A serine on the face of a helix, with an aspartate and a glutamate about one turn along, marks the centre of this site on a STAS domain-containing protein from a Chloroflexota bacterium. The binder is a nanobody, numbered sequentially along its chain rather than by an antibody scheme. All structures here are computed, and each change in binding reflects a model's assessment of the interface, not a measurement.

Target sequence: MSNTLFLNATTPESMKVISQLDEQGHKSRIANSLQAAIRALEEHVPDLVVIDASLEFSSTTALIYIRNMFSGEIAAYGEKISAATRQLLVHLGVTVILRSISEIASLLLSRSSAHALKGAA

Starting nanobody: QVQLVETGGGLVQAGGSLRLSCVASGGTYTTYWTGWFRQAPGKERDFVAGISGSGRSTYYQDSVKGRFTISRDNAKNTVYLQMNSLKPEDTAVYYCKALLNPPSGNGFVTSVWGRGTLVTVSS

A model of the two together, with the target as the first chain:
Amino acid sequence: MSNTLFLNATTPESMKVISQLDEQGHKSRIANSLQAAIRALEEHVPDLVVIDASLEFSSTTALIYIRNMFSGEIAAYGEKISAATRQLLVHLGVTVILRSISEIASLLLSRSSAHALKGAA
Amino acid sequence: QVQLVETGGGLVQAGGSLRLSCVASGGTYTTYWTGWFRQAPGKERDFVAGISGSGRSTYYQDSVKGRFTISRDNAKNTVYLQMNSLKPEDTAVYYCKALLNPPSGNGFVTSVWGRGTLVTVSS
Repeated sequence: MSNTLFLNATTPESMKVISQLDEQGHKSRIANSLQAAIRALEEHVPDLVVIDASLEFSSTTALIYIRNMFSGEIAAYGEKISAATRQLLVHLGVTVILRSISEIASLLLSRSSAHALKGAA
Repeated sequence: QVQLVETGGGLVQAGGSLRLSCVASGGTYTTYWTGWFRQAPGKERDFVAGISGSGRSTYYQDSVKGRFTISRDNAKNTVYLQMNSLKPEDTAVYYCKALLNPPSGNGFVTSVWGRGTLVTVSS
């Protein structure tokens, strides 16, 4: 069972996705500000941080701050991520950059199936 | 311990209206989101409409857009689904689901379902 910290997951689509992940046994946290994200990271280290790279919350300073406190996997999504933002994400070691939070959910659900198969082997 | 109770279901003729209520009780928590779902016999439970905890953000399945309205009254801990221009294909058990931030859960989202209320739309 994985846990994910979602940053700025405030849209109706994101809530529908988080509800879908919940039905499949994924644990989620939501932080709607940098301060809330810092507190969440201090309280419990997630397996994954998910960032909406299309929002102002995802400013260069905020991304660097989060990477400095969290060494684990970061995934990002956004329809129109600028080249500068994409280069920053890559330099910060973001391994997954997708177009939508629904695509992030599909990835997470696919990983859960693969992990369960490995555990059963 | 949070509980959700749906009310307002019943039998109605096609073209009619019903208003469903989802009342939350028990414990302290912040509501991130409440959604209405429906399940017709032999079918999977399908999303219908959702609303943010503040009430400022709503979302609808395409088949109900323009006919159904979701709203909330936070003073009463109640989410409403106003269903107008009802069709026989709207016949289902309607469930509400809430995504919550309980104070003792390290910020983890917790979910709760209601027990459902039956809506039957006759031709």

The serine is the target's Ser19, and its acidic neighbours are Asp22 and Glu23. The binder's Lys97 reaches all three, while its Trp33 and Leu99 lie against the same helix. Further along CDR3, Val109 pairs backbone to backbone with the target's strand at Ser28. Each mutant is built on the incumbent, the best design so far, and every edited residue belongs to the binder.

The first mutant has tyrosine in place of Leu99 and phenylalanine in place of Ser111, and the predicted outcome against the starting design is a large loss. The model cannot place it reliably. Leu99 fits against the target's Ile18 and Ser19, and Ser111 hydrogen-bonds to Asp22, which phenylalanine cannot do.

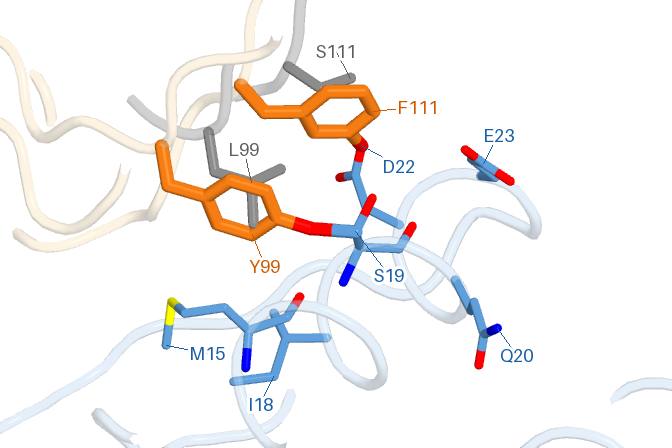
Tyrosine in place of Leu99 and phenylalanine in place of Ser111 near target Ile18, Ser19 and Asp22, with old side chains gray, new ones orange and target residues blue. Each close-up shows one of several predicted models, with close polar atoms joined by dashes; some don't hold up in repeat predictions, and the text doesn't count them.

Tyrosine in place of Ser57, serine in place of Tyr59 and asparagine in place of Gly107 are predicted to weaken binding sharply. No dependable pose emerges. In the incumbent, Ser57 and Tyr59 of CDR2 meet the target's Pro12, with Tyr59 also covering Lys16, while Gly107 only grazes the strand. Losing the ring at 59 may remove useful surface.

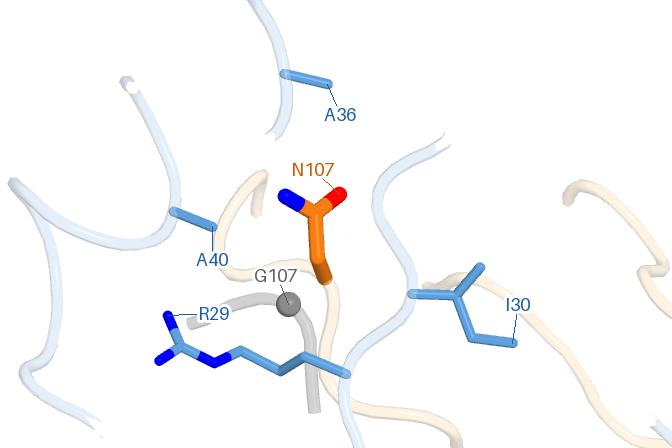
Asparagine in place of Gly107, with target Arg29 and Ile30.

A mutant with asparagine in place of Val109 and isoleucine in place of Ser111 may well bind far less tightly than the incumbent, by prediction. Its placement is uncertain. The edits put a polar amide where valine touches the target's Ile30, and a hydrocarbon where serine bonds to Asp22, plausibly mismatching both spots.

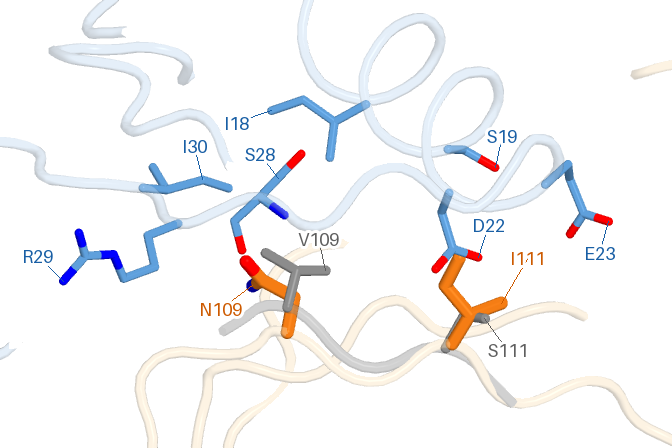
Asparagine in place of Val109 and isoleucine in place of Ser111, laid onto the earlier pose by target Asp22, Ser28 and Ile30.

For tyrosine in place of Thr58, asparagine in place of Lys97 and tryptophan in place of Phe108, the computed result is a heavy loss, without a trustworthy pose. Thr58 hardly meets the target, whereas Phe108 rests among its Asn3, Lys27, Arg29 and His44. Asparagine lacks the reach and charge for Lys97's salt bridges to Asp22 and Glu23, making that edit a likely contributor.

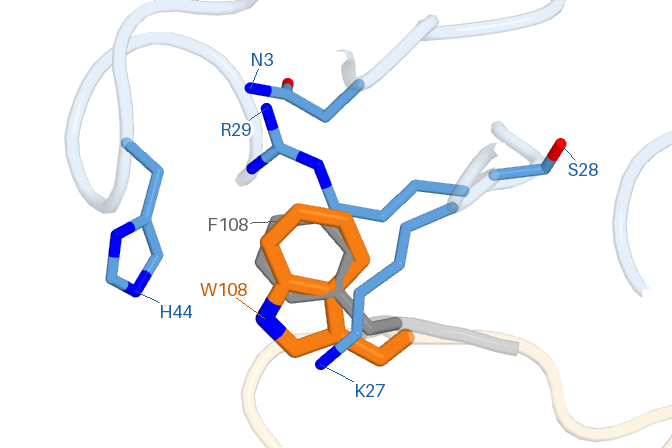
Tryptophan in place of Phe108, with target Asn3, Lys27, Arg29 and His44.

Arginine in place of Tyr59 with glutamate in place of Lys97 greatly weakens predicted binding. The complex is unresolved, but both edits invite repulsion: arginine near the target's Lys16, and glutamate facing its Asp22 and Glu23.

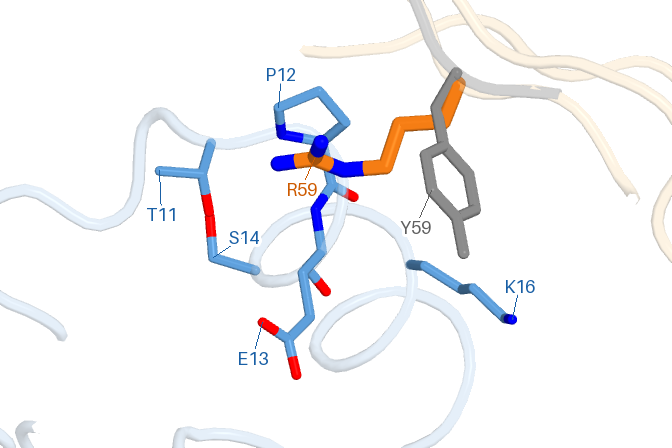
Arginine in place of Tyr59, laid onto the earlier pose near target Pro12, Glu13 and Lys16.

With threonine in place of Ser57 and leucine in place of Phe108, the nanobody is expected to bind much less tightly. The model settles on no clear arrangement. Threonine adds a methyl beside the target's Pro12, and leucine gives up a flat ring against Lys27 and Arg29; either could matter.

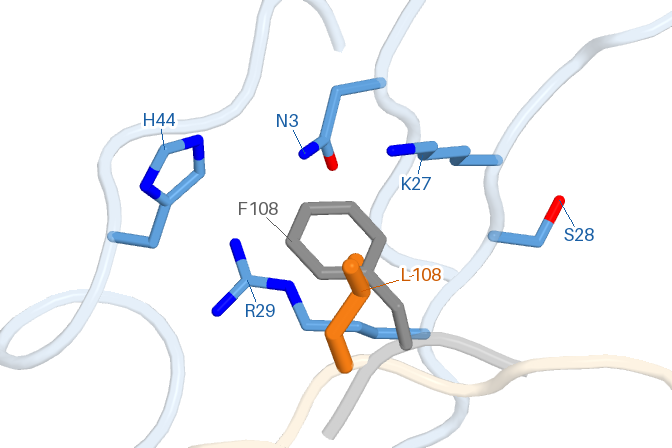
Leucine in place of Phe108, with target Asn3, Lys27, Arg29 and His44.

For glycine in place of Arg56, aspartate in place of Gly105 and tyrosine in place of Phe108, the predicted outcome is a gain. Gly105 has no lasting contact, but Asp105 forms a salt bridge with the target's Arg39. Tyr108 stays against Asn3, Lys27 and Arg29 while losing His44, and position 56 makes no consistent contact either way. The binder's Tyr32 also picks up the target's Met15. The new charge pair is an attractive explanation, though not an isolated one. All three edits carry forward in the new incumbent.

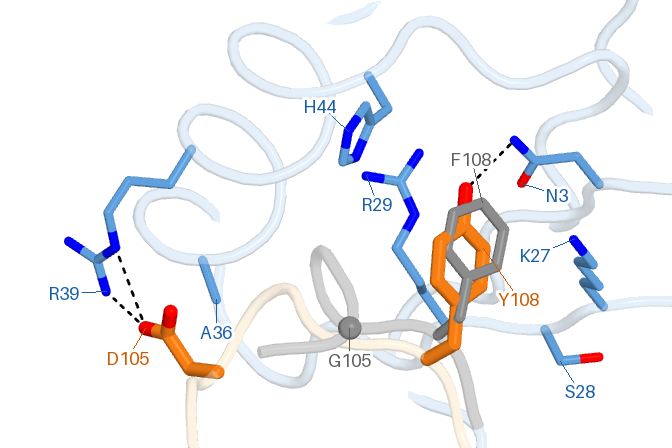
Tyrosine in place of Phe108 and aspartate in place of Gly105, with target Asn3, Lys27, Arg29 and Arg39.

Arginine in place of Trp33, phenylalanine in place of Thr58 and proline in place of Leu99 weaken modelled binding severely, leaving no credible pose. In the incumbent, Trp33 spans the target's Met15, Lys16 and Ser19, and Leu99 adjoins it on the helix. Arginine brings like charge toward Lys16, and proline may distort CDR3.

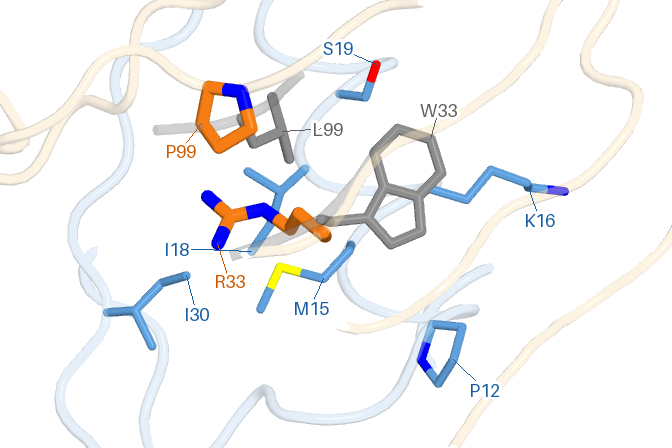
Arginine in place of Trp33 and proline in place of Leu99, laid onto the earlier pose by target Met15, Lys16, Ile18 and Ser19.

Carrying phenylalanine in place of Ser57, tyrosine in place of Leu99 and glutamate in place of Asn106, the next mutant may well bind far less tightly, according to the model. Its pose is undetermined. Asn106 touches the target's Ala40 and hydrogen-bonds to Glu43, so glutamate would set acid against acid, and the two rings may crowd the helix.

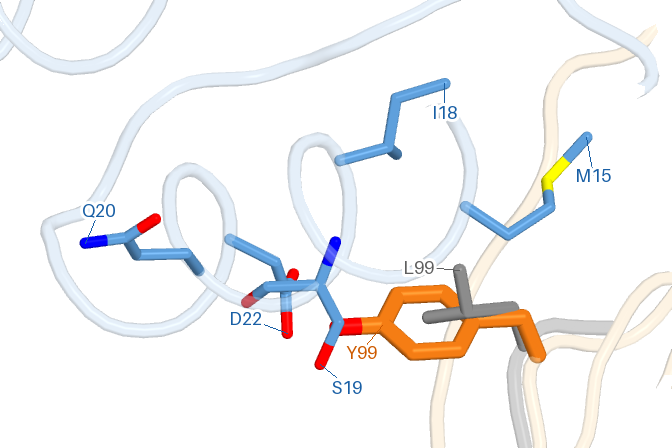
Tyrosine in place of Leu99, laid onto the earlier pose by target Met15, Ile18 and Ser19.

The computed result for phenylalanine in place of Trp33 and isoleucine in place of Leu100 is a large loss, with no reliable placement. Leu100 has no persistent target contact, so suspicion falls on the smaller ring over the target's Met15, Lys16 and Ser19, although a change in loop shape is also possible.

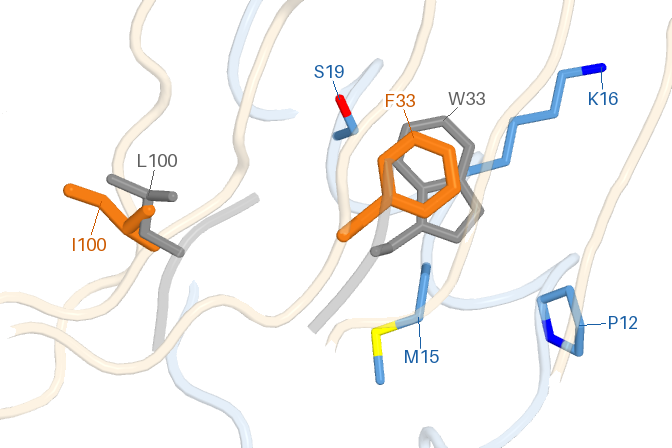
Phenylalanine in place of Trp33 and isoleucine in place of Leu100, with target Met15, Lys16 and Ser19.

Tyrosine in place of Leu99 with histidine in place of Asn106 sharply weakens predicted binding. The model offers no firm pose. Histidine could in principle keep a hydrogen bond to the target's Glu43, and tyrosine at 99 recurs in mutants that fare badly, but it is never tested alone.

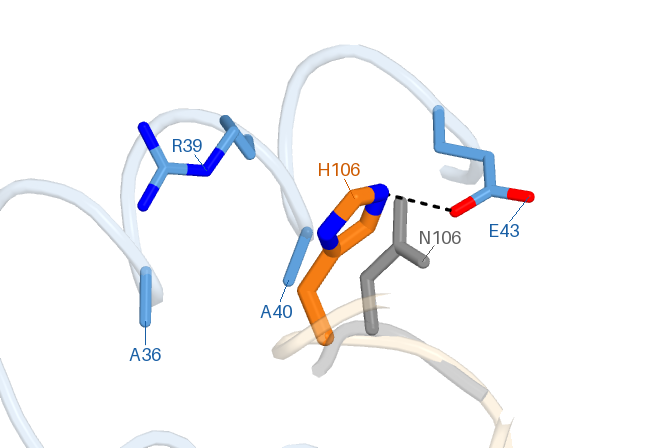
Histidine in place of Asn106, with target Arg39, Ala40 and Glu43.

With valine in place of Ser57 and tyrosine in place of Thr58, the binder is expected to hold much less tightly, and its position is unclear. Both edits add bulk near the target's Pro12, though the light original contacts do not explain so large a drop.

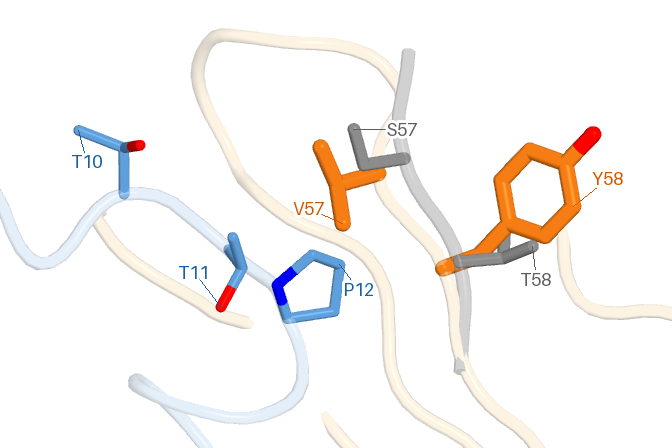
Valine in place of Ser57 and tyrosine in place of Thr58, laid onto the earlier pose near target Thr11 and Pro12.

For lysine in place of Ser57 and threonine in place of Gly107, the prediction is a steep loss, again without a convincing complex. Lysine is long and charged for a spot against the target's Pro12. Gly107 skims Ser28 and Arg29, where a branched residue may hinder the loop's approach.

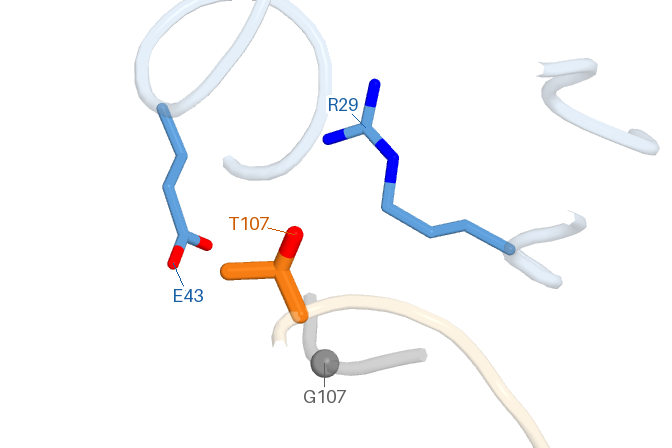
Threonine in place of Gly107, with target Arg29 and Glu43.

Methionine in place of Tyr32 and phenylalanine in place of Tyr108 weaken computed binding greatly. Met32 still touches the target's Met15 and Ile30, while Phe108 keeps Asn3, Lys27 and Arg29 and adds Ser28 and His44. These contacts do not account for the drop, although both edits remove a tyrosine hydroxyl.

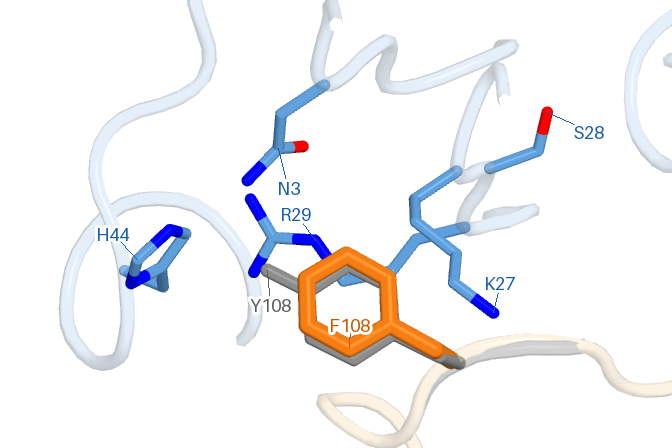
Phenylalanine in place of Tyr108, with target Asn3, Lys27, Ser28, Arg29 and His44.

A mutant with phenylalanine in place of Trp33, aspartate in place of Ser57 and leucine in place of Val109 may well bind far less tightly, as modelled. Phe33 and Asp57 keep their predecessors' partners. Leu109 holds the target's Ile30 but loses the backbone pairing with Ser28, and the binder's Trp113 loses its hydrogen bond to Glu23. The binder's Tyr32 gains target Ala9 and Ile18, apparently too little to offset a loosened strand.

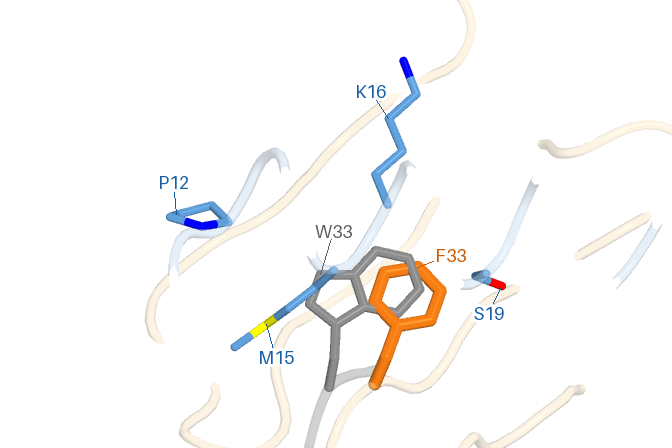
Phenylalanine in place of Trp33, with target Pro12, Met15, Lys16 and Ser19.

The predicted outcome for tyrosine in place of Trp33, alanine in place of Tyr59 and tyrosine in place of Ser111 is a major loss. No pose is well supported. The first two edits shrink the aromatic cover over the target's Lys16, and the third puts a ring where a small hydroxyl reaches Asp22.

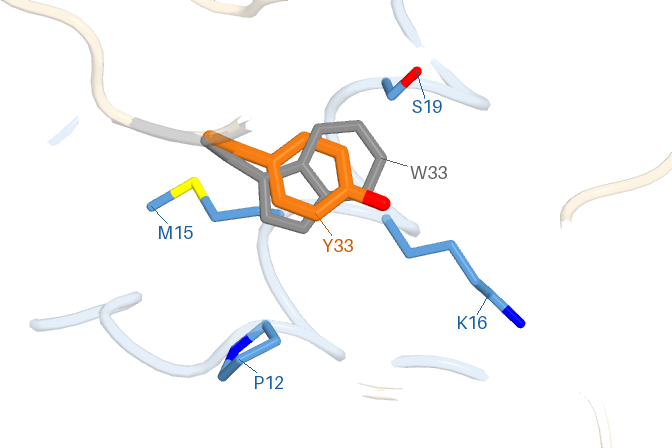
Tyrosine in place of Trp33, laid onto the earlier pose by target Met15, Lys16 and Ser19.

Arginine in place of Tyr32 with phenylalanine in place of Leu99 strongly weakens expected binding. Arg32 leaves the target's Met15 and Ile30 and merely brushes Thr10 and Asn32, while Phe99 trades Ser19 for Ile30. The nanobody shifts: Tyr108 reaches target Ala40 and Glu43, but Trp33 loses Lys16 and Ser19, and Ser57 loses Pro12. A charge probably suits the greasy patch under position 32 poorly.

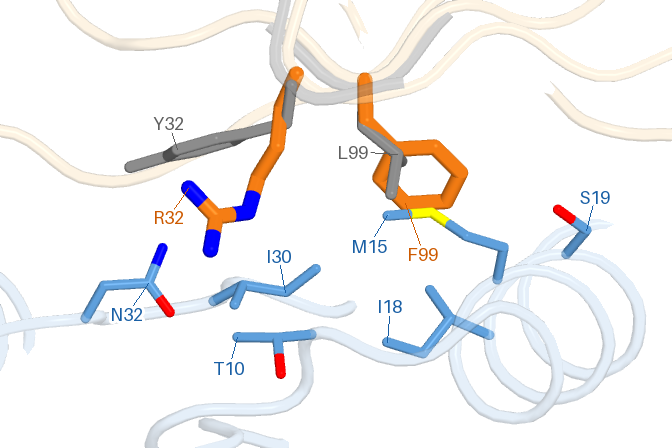
Phenylalanine in place of Leu99 and arginine in place of Tyr32, with the old binder laid onto the new pose by target Met15, Ile18, Ile30 and Asn32.

With methionine in place of Leu99 and tyrosine in place of Asn106, the binder is predicted to hold far more tightly than the incumbent. Tyr106 keeps the hydrogen bond to the target's Glu43 and spreads over Ala31, Ala36, Arg39 and Ala40, where the small alanines plausibly leave room for a ring. Flexible Met99 lies along Ser19 and Asp22, leaving Met15 and Ile18. The binder's Tyr32 gains Ile18 and a hydrogen bond to the backbone of Ala9, and its Phe37 meets Glu23. Some contacts go, including binder Phe47 on target Lys16 and the bond from Trp113 to Glu23. The two edits share the credit, and both are kept.

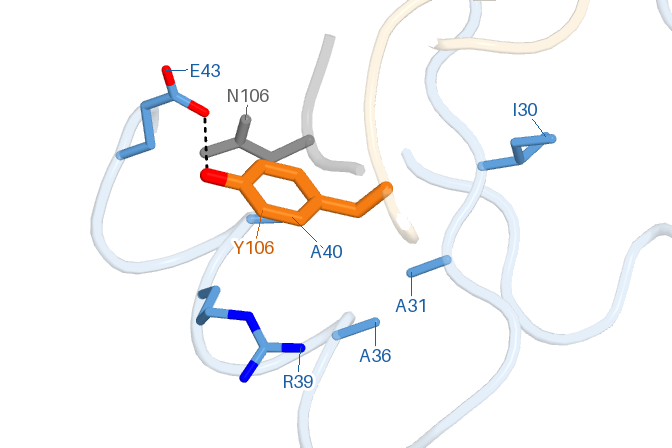
Tyrosine in place of Asn106, with target Ala31, Ala36, Arg39, Ala40 and Glu43.

This mutant is the best design overall, with a confidently modelled interface and predicted binding far above the start. It carries Gly56, Met99, Asp105, Tyr106 and Tyr108.

Final nanobody: QVQLVETGGGLVQAGGSLRLSCVASGGTYTTYWTGWFRQAPGKERDFVAGISGSGGSTYYQDSVKGRFTISRDNAKNTVYLQMNSLKPEDTAVYYCKAMLNPPSDYGYVTSVWGRGTLVTVSS

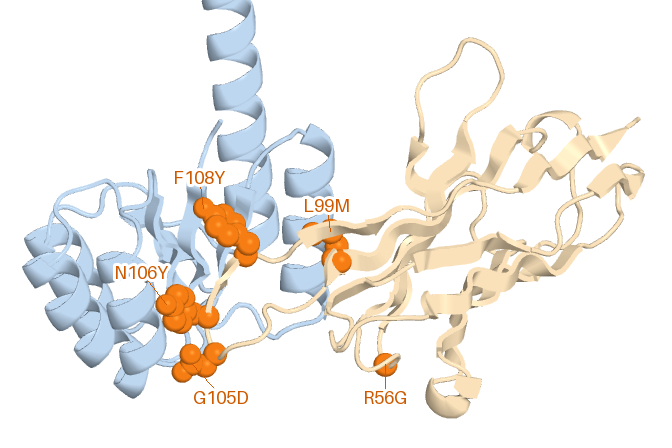
The final complex, with the target pale blue, the binder pale orange and side chains that differ from the start as orange spheres.

The predictions favor a binder that grips two target helices and the strand between them. On the first helix, they favor Lys97 against the target's Asp22 and Glu23, a small hydrogen-bonding residue at 111, and aromatic cover from Trp33 and Tyr59 over the stretch from Pro12 to Ser19. Position 99 does best with a non-aromatic hydrophobic chain, and 57 with serine. Along the strand, they favor Tyr32 and Val109 against the target's Ile30, backbone pairing through Gly107 and Val109, and tyrosine at 108 over Lys27 and Arg29. On the second helix, they favor an acid at 105 for the target's Arg39 and a tyrosine at 106 that covers the alanines and bonds to Glu43.

The changes to avoid are rings at 99 or 111, larger residues at 57 or 107, smaller rings at 33, loss of the positive charge at 97, and replacement of Tyr32, Tyr59 or Val109. Every mutant combines edits, so these are predicted preferences drawn from combinations, with no single position tested alone.